# Reading an antibody interface on a DUF465 protein

A helical surface that mixes charged and greasy side chains poses an awkward problem. A binder gains by covering the leucines, but pays for any charge it takes out of water without supplying a partner. Our target, a DUF465 domain-containing protein from an Acidobacteriota bacterium, presents such a surface.

Target sequence: MAVDTESIEALFPKNGELRELSVEHHKLDERLEELTKRHFLSKPEQVEQTNLKKLKLKIKDRIESIVREHRSDTVASGE

Starting antibody Fv: VH: EVQLVESGGGLVQPGGSLRLSCAASGFTVSLYAMHWVRQAPGKGLEWVGALGIDGSEYYNSNLKSRFTISRDTSKNTVYLQMNSLRAEDTAVYYCARALGILQPLVFGYWGQGTLVTVSS VL: DIQMTQSPSSLSASVGDRVTITCRASESIDYGLSWYQQKPGKAPKLLIYNAKYLQSGVPSRFSGSGSGTDFTLTISSLQPEDFATYYCKQESEDSSTFGQGTKVEIK

Predicted structure:
């Protein structure tokens, strides 16, 4: 299930890992955007681009897991 | 609050084996490069090896074949398996995390270390 | 392997002194150098990365400079809590290498 930016930011006061991952995701996006602007990529840059795309997906998965865990904990506690 | 807690150190005889653990909290170990660094009594810092995000293993060439780095993502823990131990392996062993995902070789966070003593 | 050589191996200085520690790499590492502080009985602490960037929470009296093979850590006004050993480390290769350390003693 997709998680929007507003839902993620609402959890920043409660979860330091989520804040860090959001910052790292932004840094990965900036580096990927830089690589995407180039007319061609060197072999090391092609490897970097592939690795950054994989990392971005792993970060998204972890962010979604954290958000789901928070929603599950809220329901279980009877909020 | 990133925290790293090493454990598993102790006294071991030459030729023996020991597995060190680095329990991590506040982050996911598989998303950062993780390192082991050691320091013999009264000596400087010596890099032991690393486990990259992709699972690639890197070792100090002087220590290779006797040491293996691994992780268990379900326990959020990194391990250092040490075999065929020698007196010169006596040191405090530190676990370190990369400063960020894009700074894998900058050691931004450190545990307090665990002492390994190799002696008859 | 890239060899990292620190100078001096030790020094003594007074509170308020300007302290300079140098680190030389055996081949160019561009800006790929970090500085660590270690107090007796404690884990190392990151001070400076990429030759010149101050880690969060590190006092502004610490600064780093240099590129290529020659790097400098400067403490502009030495404080009592700066008694420690300082290590440089190259960031350019997967097989990371530390300098041998510089011990700073307060007079």
């Amino acid at each position: 299930m997709a998680v929007d930016t507003e839902s993620i930011e609402a959890l920043f006061p409660k979860n330091g890992e989520l804040r860090e991952l959001s910052v790292e995701h932004h840094k990965l996006d900036e580096r990927l955007e830089e690589l995407t602007k180039r007319h061609f990529l060197s072999k090391p840059e092609q490897v970097e681009q592939t690795n950054l795309k994989k990392l971005k997906l792993k970060i998204k998965d972890r962010i979604e897991s954290i958000v789901r865990e928070h929603r599950s904990d809220t329901v279980a506690s009877g909020e | 609050e990133v925290q790293l807690v090493e454990s598993g150190g102790g006294l071991v005889q030459p030729g023996g084996s020991l597995r060190l653990s680095c329990a991590a909290s506040g982050f996911t170990v598989s998303l950062y490069a993780m390192h082991w660094v050691r320091q013999a009594p009264g000596k400087g810092l010596e890099w032991v090896g690393a486990l990259g995000i992709d699972g690639s293993e890197y070792y100090n060439s002087n220590l290779k074949s006797r040491f293996t780095i691994s992780r268990d993502t379900s326990k959020n823990t990194v391990y250092l398996q040490m075999n065929s131990l020698r007196a010169e392996d006596t040191a405090v062993y530190y676990c370190a995390r990369a400063l960020g995902i894009l700074q894998p070789l900058v050691f931004g966070y450190w545990g307090q270390g665990t002492l390994v003593t190799v002696s008859s | 392997d890239i060899q990292m050589t620190q100078s001096p191996s030790s020094l003594s200085a007074s509170v308020g002194d300007r302290v300079t520690i140098t680190c030389r790499a055996s081949e160019s590492i561009d800006y790929g150098l970090s500085w660590y502080q270690q107090k007796p009985g404690k884990a190392p602490k990151l001070l400076i990365y990429n030759a010149k960037y101050l880690q969060s929470g590190v006092p502004s009296r610490f600064s780093g400079s240099g590129s290529g093979t020659d790097f400098t850590l400067t403490i502009s006004s030495l404080q009592p809590e700066d008694f420690a050993t300082y290590y440089c480390k190259q960031e350019s290769e997967d097989s990371s290498t530390f300098g041998q350390g510089t011990k700073v003693e307060i007079k």

All the structures here are predictions, and every verdict on binding is computed from them, not measured.

Binder residues are marked HC (heavy chain) or LC (light chain) and numbered sequentially along each chain. Unmarked residues belong to the target. Each variant is built on the reference, the best design so far, and compared with it.

## 1. Does HC I53F with HC R97Y leave less affinity than the starting design has?

Yes, less is predicted. In CDR-H2, HC Phe53 extends beyond the original Leu55 contact to Asn51, Lys54 and Lys58. But in CDR-H3, HC Tyr97 cannot replace the arginine's salt bridge to Glu20, and HC Tyr32 loses its hydrogen bond to that glutamate too. Broader packing apparently fails to repay the lost polar pairing.

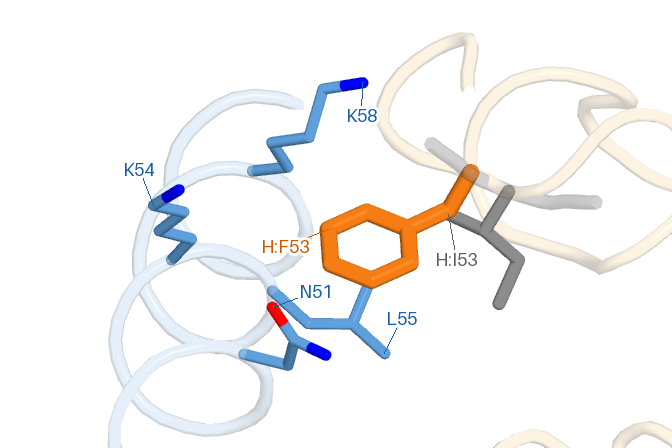
HC I53F beside target Asn51, Lys54, Leu55 and Lys58, with the old side chain gray, the new one orange and the target's residues blue. The close-ups each come from a single predicted structure, whose polar contacts are dashed; only those that persist from model to model count as bonds in the text.

## 2. Are HC Y32F and HC D54L worth making?

Probably, yes: a gain in binding is predicted. In CDR-H1, HC Phe32 gives up the hydrogen bond to Glu20 but still lies against it and adds Leu21. HC Leu54 meets Asn51 and Leu55, where the aspartate had no lasting contact. Either edit could help by covering nonpolar surface. This becomes the reference.

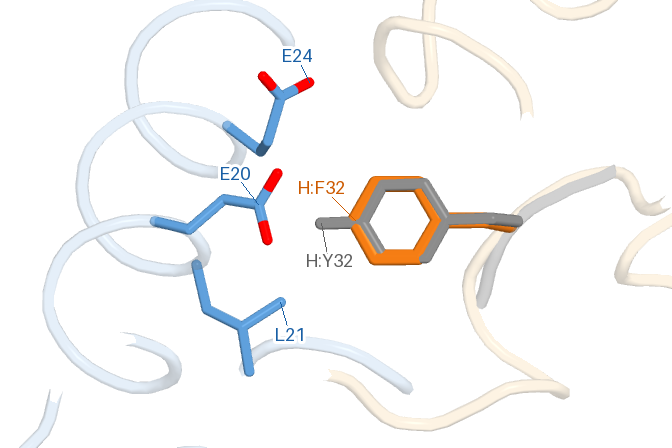
HC Y32F near target Glu20, Leu21 and Glu24.

## 3. Is binding better after HC R97K and HC L102M, or not?

Not better; it is predicted to be worse. HC Lys97 keeps the Glu20 salt bridge, while HC Met102, in CDR-H3, trades Lys27 for Arg31. Neighboring HC Ile101 loses Leu28. Conserving charge and greasiness is not enough here, perhaps because shape matters too.

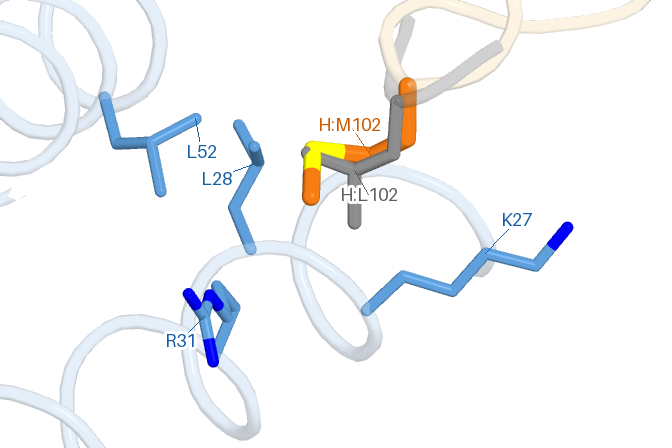
HC L102M among target Lys27, Leu28, Arg31 and Leu52.

## 4. Which way do HC F27N, L54W and L102I shift affinity?

Sharply downward, in the prediction. HC position 27 stays marginal, and HC Trp54 finds Lys54, Leu55 and Lys58. HC Ile102, however, only grazes the target, where leucine nestled against Lys27, Leu28 and Leu52. Branching closer to the backbone may spoil that fit.

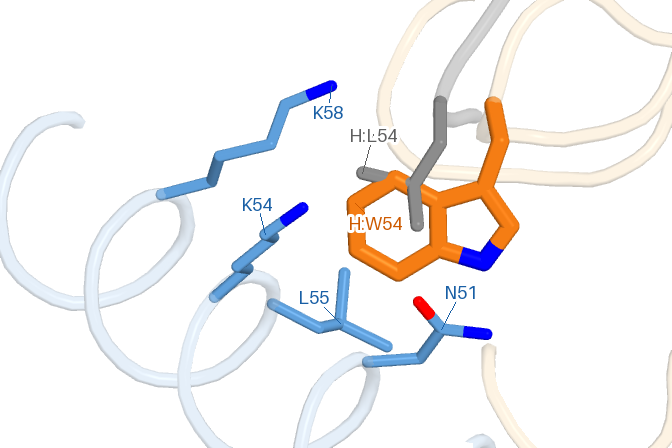
HC L54W beside target Asn51, Lys54, Leu55 and Lys58.

## 5. Do HC R97S and HC G100I weaken the interaction?

Yes, the predicted loss is large, and no reliable binding pose emerges. Serine removes the charge that paired with Glu20, while isoleucine adds bulk where a CDR-H3 glycine skimmed Glu24. Either could be responsible.

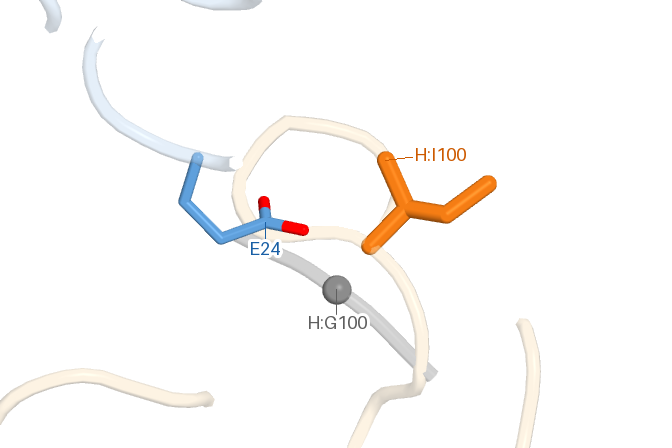
HC G100I near target Glu24, with the variant laid onto the reference pose.

## 6. Are HC I101V, LC Y53T and LC E91D tolerated without loss of affinity?

Yes, and predicted affinity even improves. HC Val101 keeps the backbone hydrogen bond to Glu24 and the packing against Glu24 and Leu28, exchanging Ile59 for Leu55, which HC Leu54 releases. The shorter side chain may seat better, though the LC edits could contribute without steadily touching the target. All three carry forward.

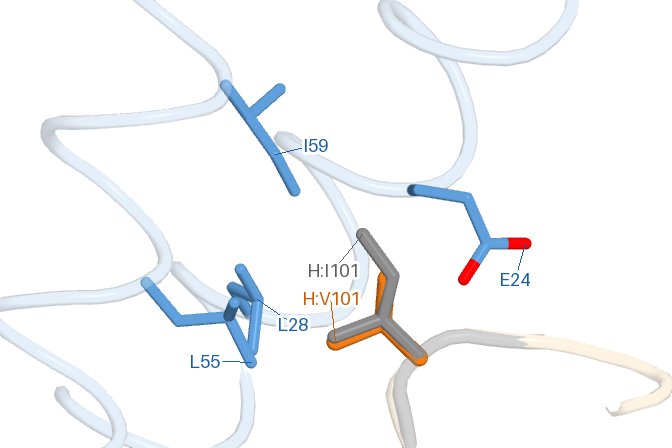
HC I101V among target Glu24, Leu28, Leu55 and Ile59.

## 7. Does the HC F32G, L54P, R97K variant retain less affinity than the reference?

Yes, far less is expected, and the model cannot place it with confidence. Glycine removes the ring that covered Glu20 and Leu21. Proline constrains the backbone where HC Leu54 had come to rest on Asn51, Lys54 and Lys58. These changes plausibly compound any cost of the lysine.

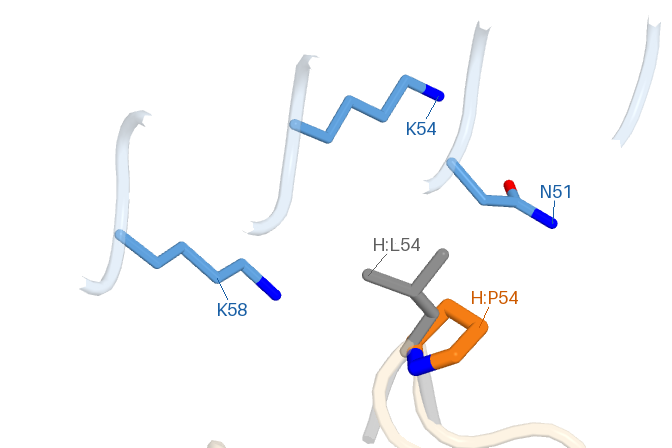
HC L54P near target Asn51, Lys54 and Lys58.

## 8. What about HC F107L and LC S95P: worth it?

Not for binding, as little change is expected. These positions, in CDR-H3 and CDR-L3, make no regular contact with the target before or after. The reference stays.

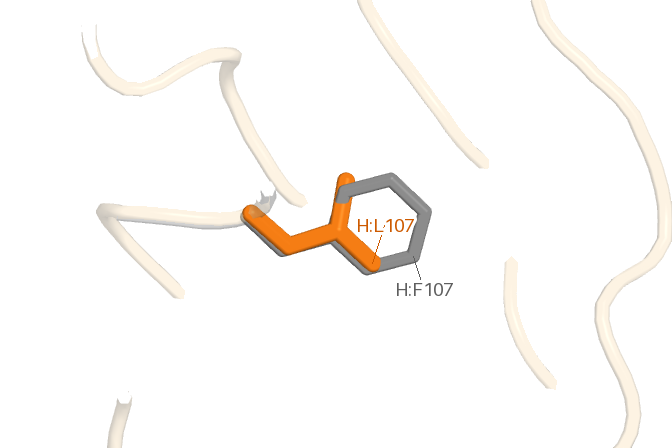
HC F107L, with no target residue close enough to draw.

## 9. Do HC F27Y, S30R and I53L make binding better, or not?

They make predicted binding much worse, leaving no trustworthy pose. HC Ser30 sat at the edge of Lys58, so an arginine there may be repelled. Leucine also reshapes the side chain that HC Ile53 laid on Leu55, while HC Phe27 had little contact to lose.

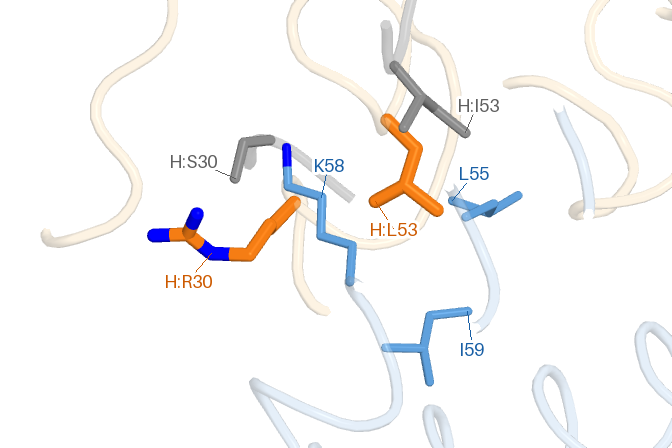
HC I53L and S30R near target Leu55, Lys58 and Ile59.

## 10. In which direction do HC G52Q, HC Q103L and LC S95P move affinity?

Upward; predicted affinity rises. None of these positions holds a steady target contact before or after, so contacts do not explain the gain. An effect on loop shape is possible, but unshown. This is the new reference.

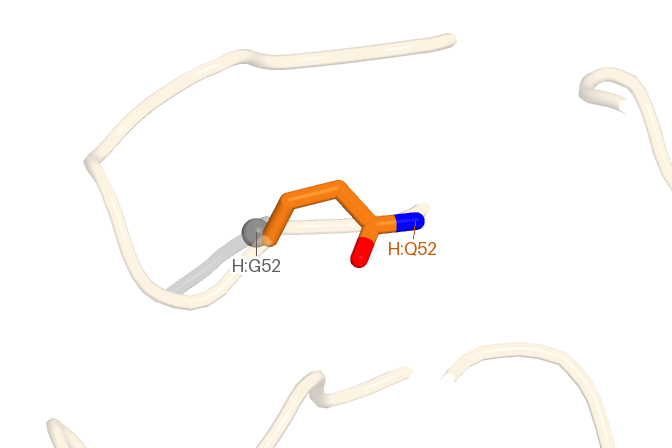
HC G52Q, with no target residue near enough to draw.

## 11. Does pairing HC F32L with HC L102S weaken the interaction?

Yes, greatly, according to the model. HC Leu32 loses Leu21 and only brushes Glu20, and HC Ser102 gives up Leu28 and Leu52. Both side chains seem too small to cover the leucines their predecessors did.

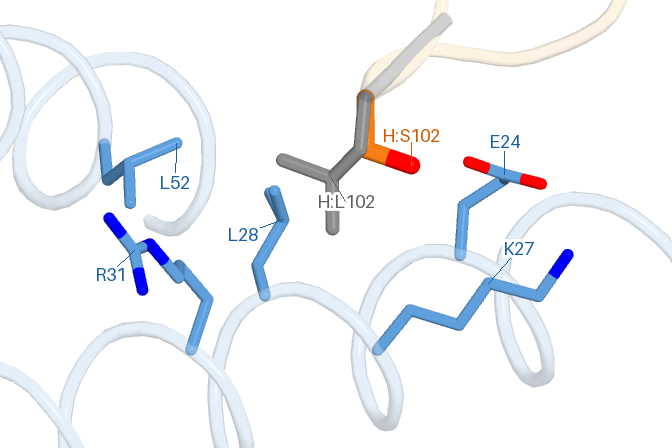
HC L102S near target Glu24, Lys27, Leu28, Arg31 and Leu52.

## 12. Can HC F32Y and HC V101I go in without costing affinity?

No, predicted affinity is lost. Both restore starting residues. HC Tyr32 regains its Glu20 hydrogen bond but leaves Leu21, and HC Ile101 swaps Leu28 and Leu55 for Ile59. HC Leu54 recovers Leu55, but HC Leu102 loses Leu52. Together, this suggests that covering the leucines is worth more than that hydrogen bond.

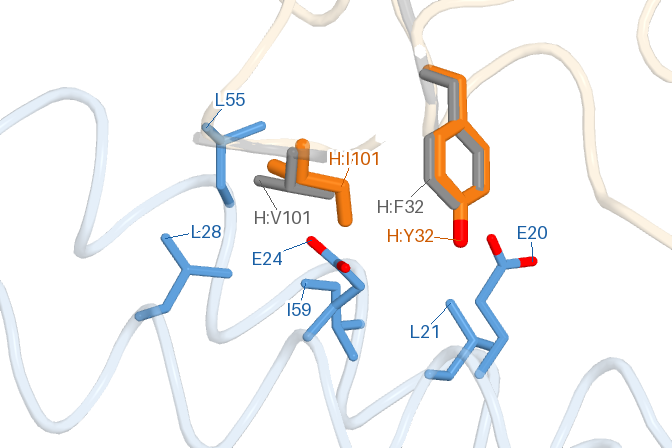
HC V101I and F32Y beside target Glu20, Leu21, Glu24, Leu28, Leu55 and Ile59.

## 13. Does the HC S30R, F32W, G100D variant keep less of the reference's affinity?

Yes, much less is predicted, with no dependable pose. HC Asp100 would put negative charge beside Glu24, and tryptophan may overfill the space by Glu20 and Leu21. HC Arg30 replaces a serine that now has no steady contact. The causes cannot be separated.

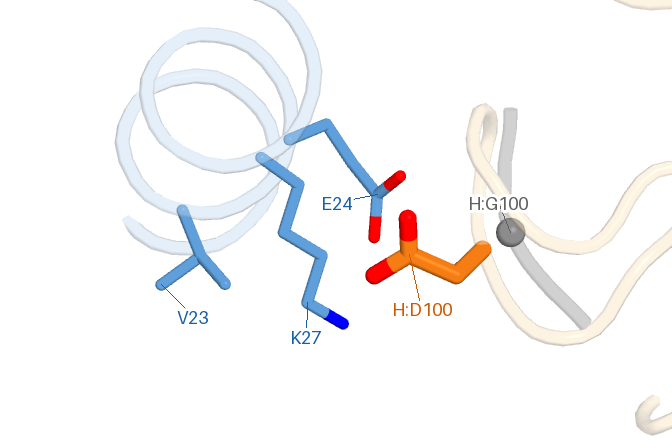
HC G100D near target Val23, Glu24 and Lys27, with the variant laid onto the reference pose.

## 14. Is it worth trying HC T28K, G100R and V101Y?

Probably not: binding is predicted to fall steeply, and placement becomes uncertain. Lysine removes the hydroxyl of HC Thr28, a CDR-H1 residue that hydrogen-bonded to Glu17 and Arg62. Arginine might complement Glu24, but it and the tyrosine may crowd a snug stretch of CDR-H3.

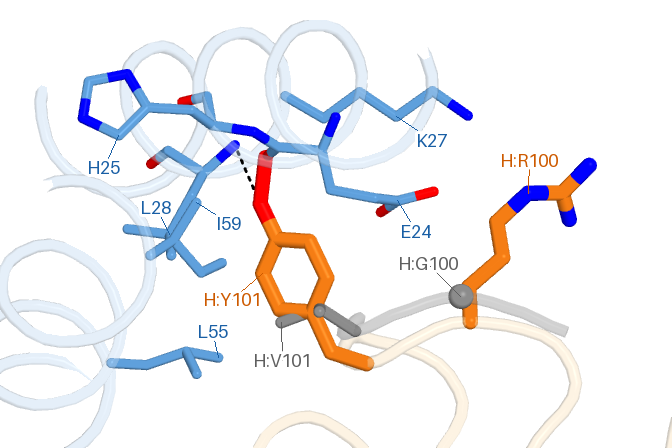
HC V101Y and G100R near target Glu24, Lys27, Leu28 and Leu55.

## 15. After HC L31S, L54D and V101P, is binding better or not?

It is far worse in the model, and the antibody docks differently. HC Ser31 has none of the leucine's contacts with Leu21, Lys58, Ile59 and Arg62. HC Pro101, which has no backbone NH to donate, loses the Glu24 hydrogen bond and just grazes Thr5. HC Asp54 lands by the like-charged Glu6. Too little of the original grip seems to remain.

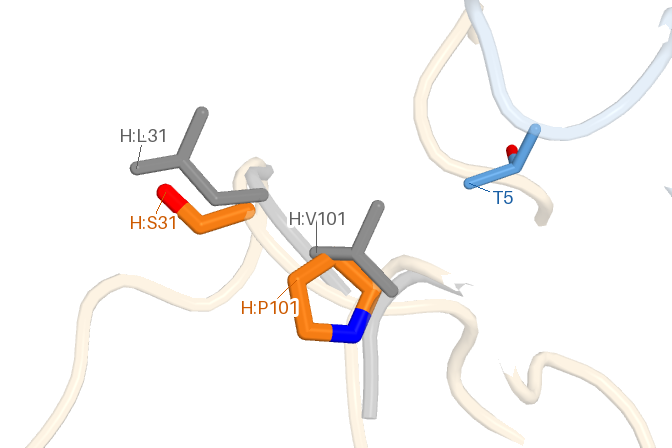
HC V101P and L31S with target Thr5, the reference laid onto the variant's pose.

## 16. Where do HC S30L, L54I and V101A send affinity?

Far downward, by prediction, with no convincing pose. Alanine trims the valine that reached Leu28 and Leu55, isoleucine reshapes HC position 54, and leucine adds bulk at HC position 30. Lost packing is a plausible cause, though no edit is isolated.

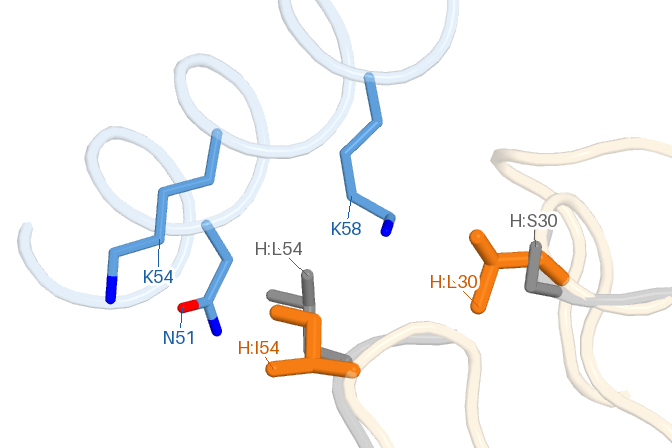
HC L54I and S30L near target Asn51, Lys54 and Lys58, with the variant laid onto the reference pose.

## 17. Do HC R97Y and HC L102H loosen the interaction?

Yes, severely in the prediction, and no pose can be trusted. Tyrosine again takes away Glu20's charged partner, while histidine brings a polar ring to where leucine covered Leu28 and Leu52. Both look like chemical mismatches.

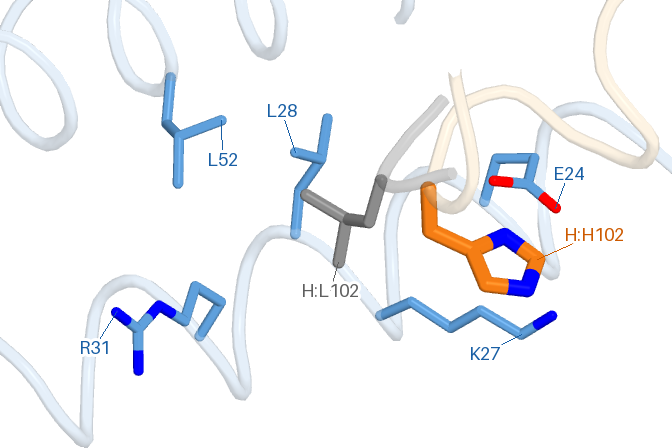
HC L102H near target Lys27, Leu28 and Leu52, with the variant laid onto the reference pose.

## 18. Are HC G26S, F27Y and L102S tolerated with affinity intact?

No, much of the predicted affinity is lost. The two CDR-H1 positions remain at the fringe, near Glu17. HC Ser102 abandons Lys27, Leu28 and Leu52, the clearest change in contacts and the likeliest cause, even though HC Phe32 picks up Glu24.

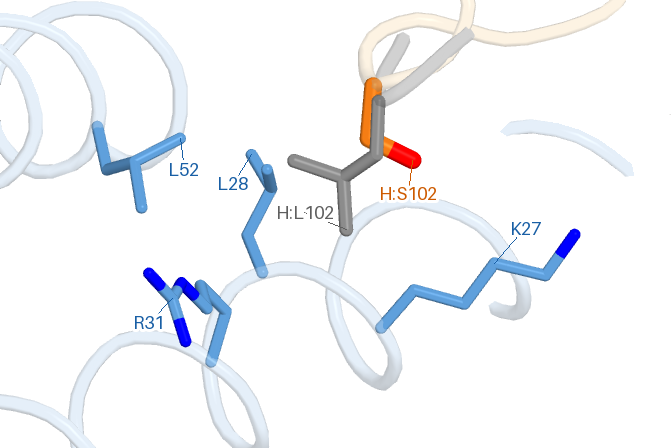
HC L102S near target Lys27, Leu28, Arg31 and Leu52.

## The final design and what this target wants

Variant 10 is the best overall, carrying HC Y32F, G52Q, D54L, I101V and Q103L with LC Y53T, E91D and S95P. It is predicted to bind far better than the start, though confidence in its interface is only moderate.

Final sequence: VH: EVQLVESGGGLVQPGGSLRLSCAASGFTVSLFAMHWVRQAPGKGLEWVGALQILGSEYYNSNLKSRFTISRDTSKNTVYLQMNSLRAEDTAVYYCARALGVLLPLVFGYWGQGTLVTVSS VL: DIQMTQSPSSLSASVGDRVTITCRASESIDYGLSWYQQKPGKAPKLLIYNAKTLQSGVPSRFSGSGSGTDFTLTISSLQPEDFATYYCKQDSEDPSTFGQGTKVEIK

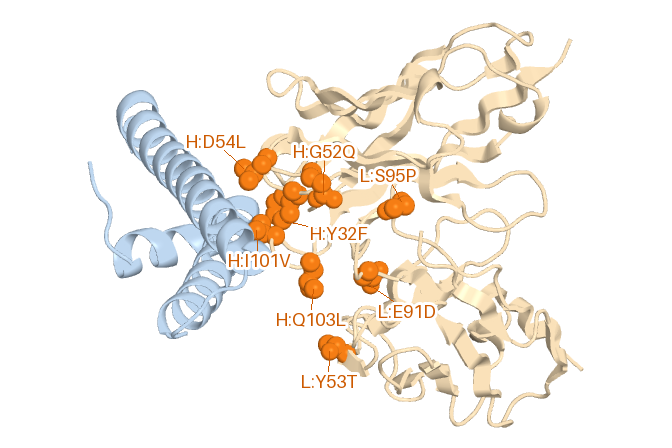
The final complex, with the target pale blue, the binder pale orange and side chains that differ from the start as orange spheres.

The predictions favor a heavy-chain interface with a nonpolar middle and a few polar anchors. HC Thr28 hydrogen-bonds to Glu17 and Arg62, HC Arg97 pairs with Glu20, and the backbone of HC Val101 bonds to Glu24.

Between them, the models favor hydrophobic side chains of the right size. HC Leu31 and Phe32 cover Leu21, HC Ile53 and Val101 cover Leu55, and HC Val101 and Leu102 share Leu28. HC Leu54 lies along Asn51, Lys54 and Lys58.

Since every variant combines edits, the cautions are inferences. The predictions argue against replacing HC Arg97 or Leu102, even conservatively, and against enlarging HC Ser30 or Gly100. They also disfavor small or polar residues in place of the hydrophobic ones that cover the target's leucines.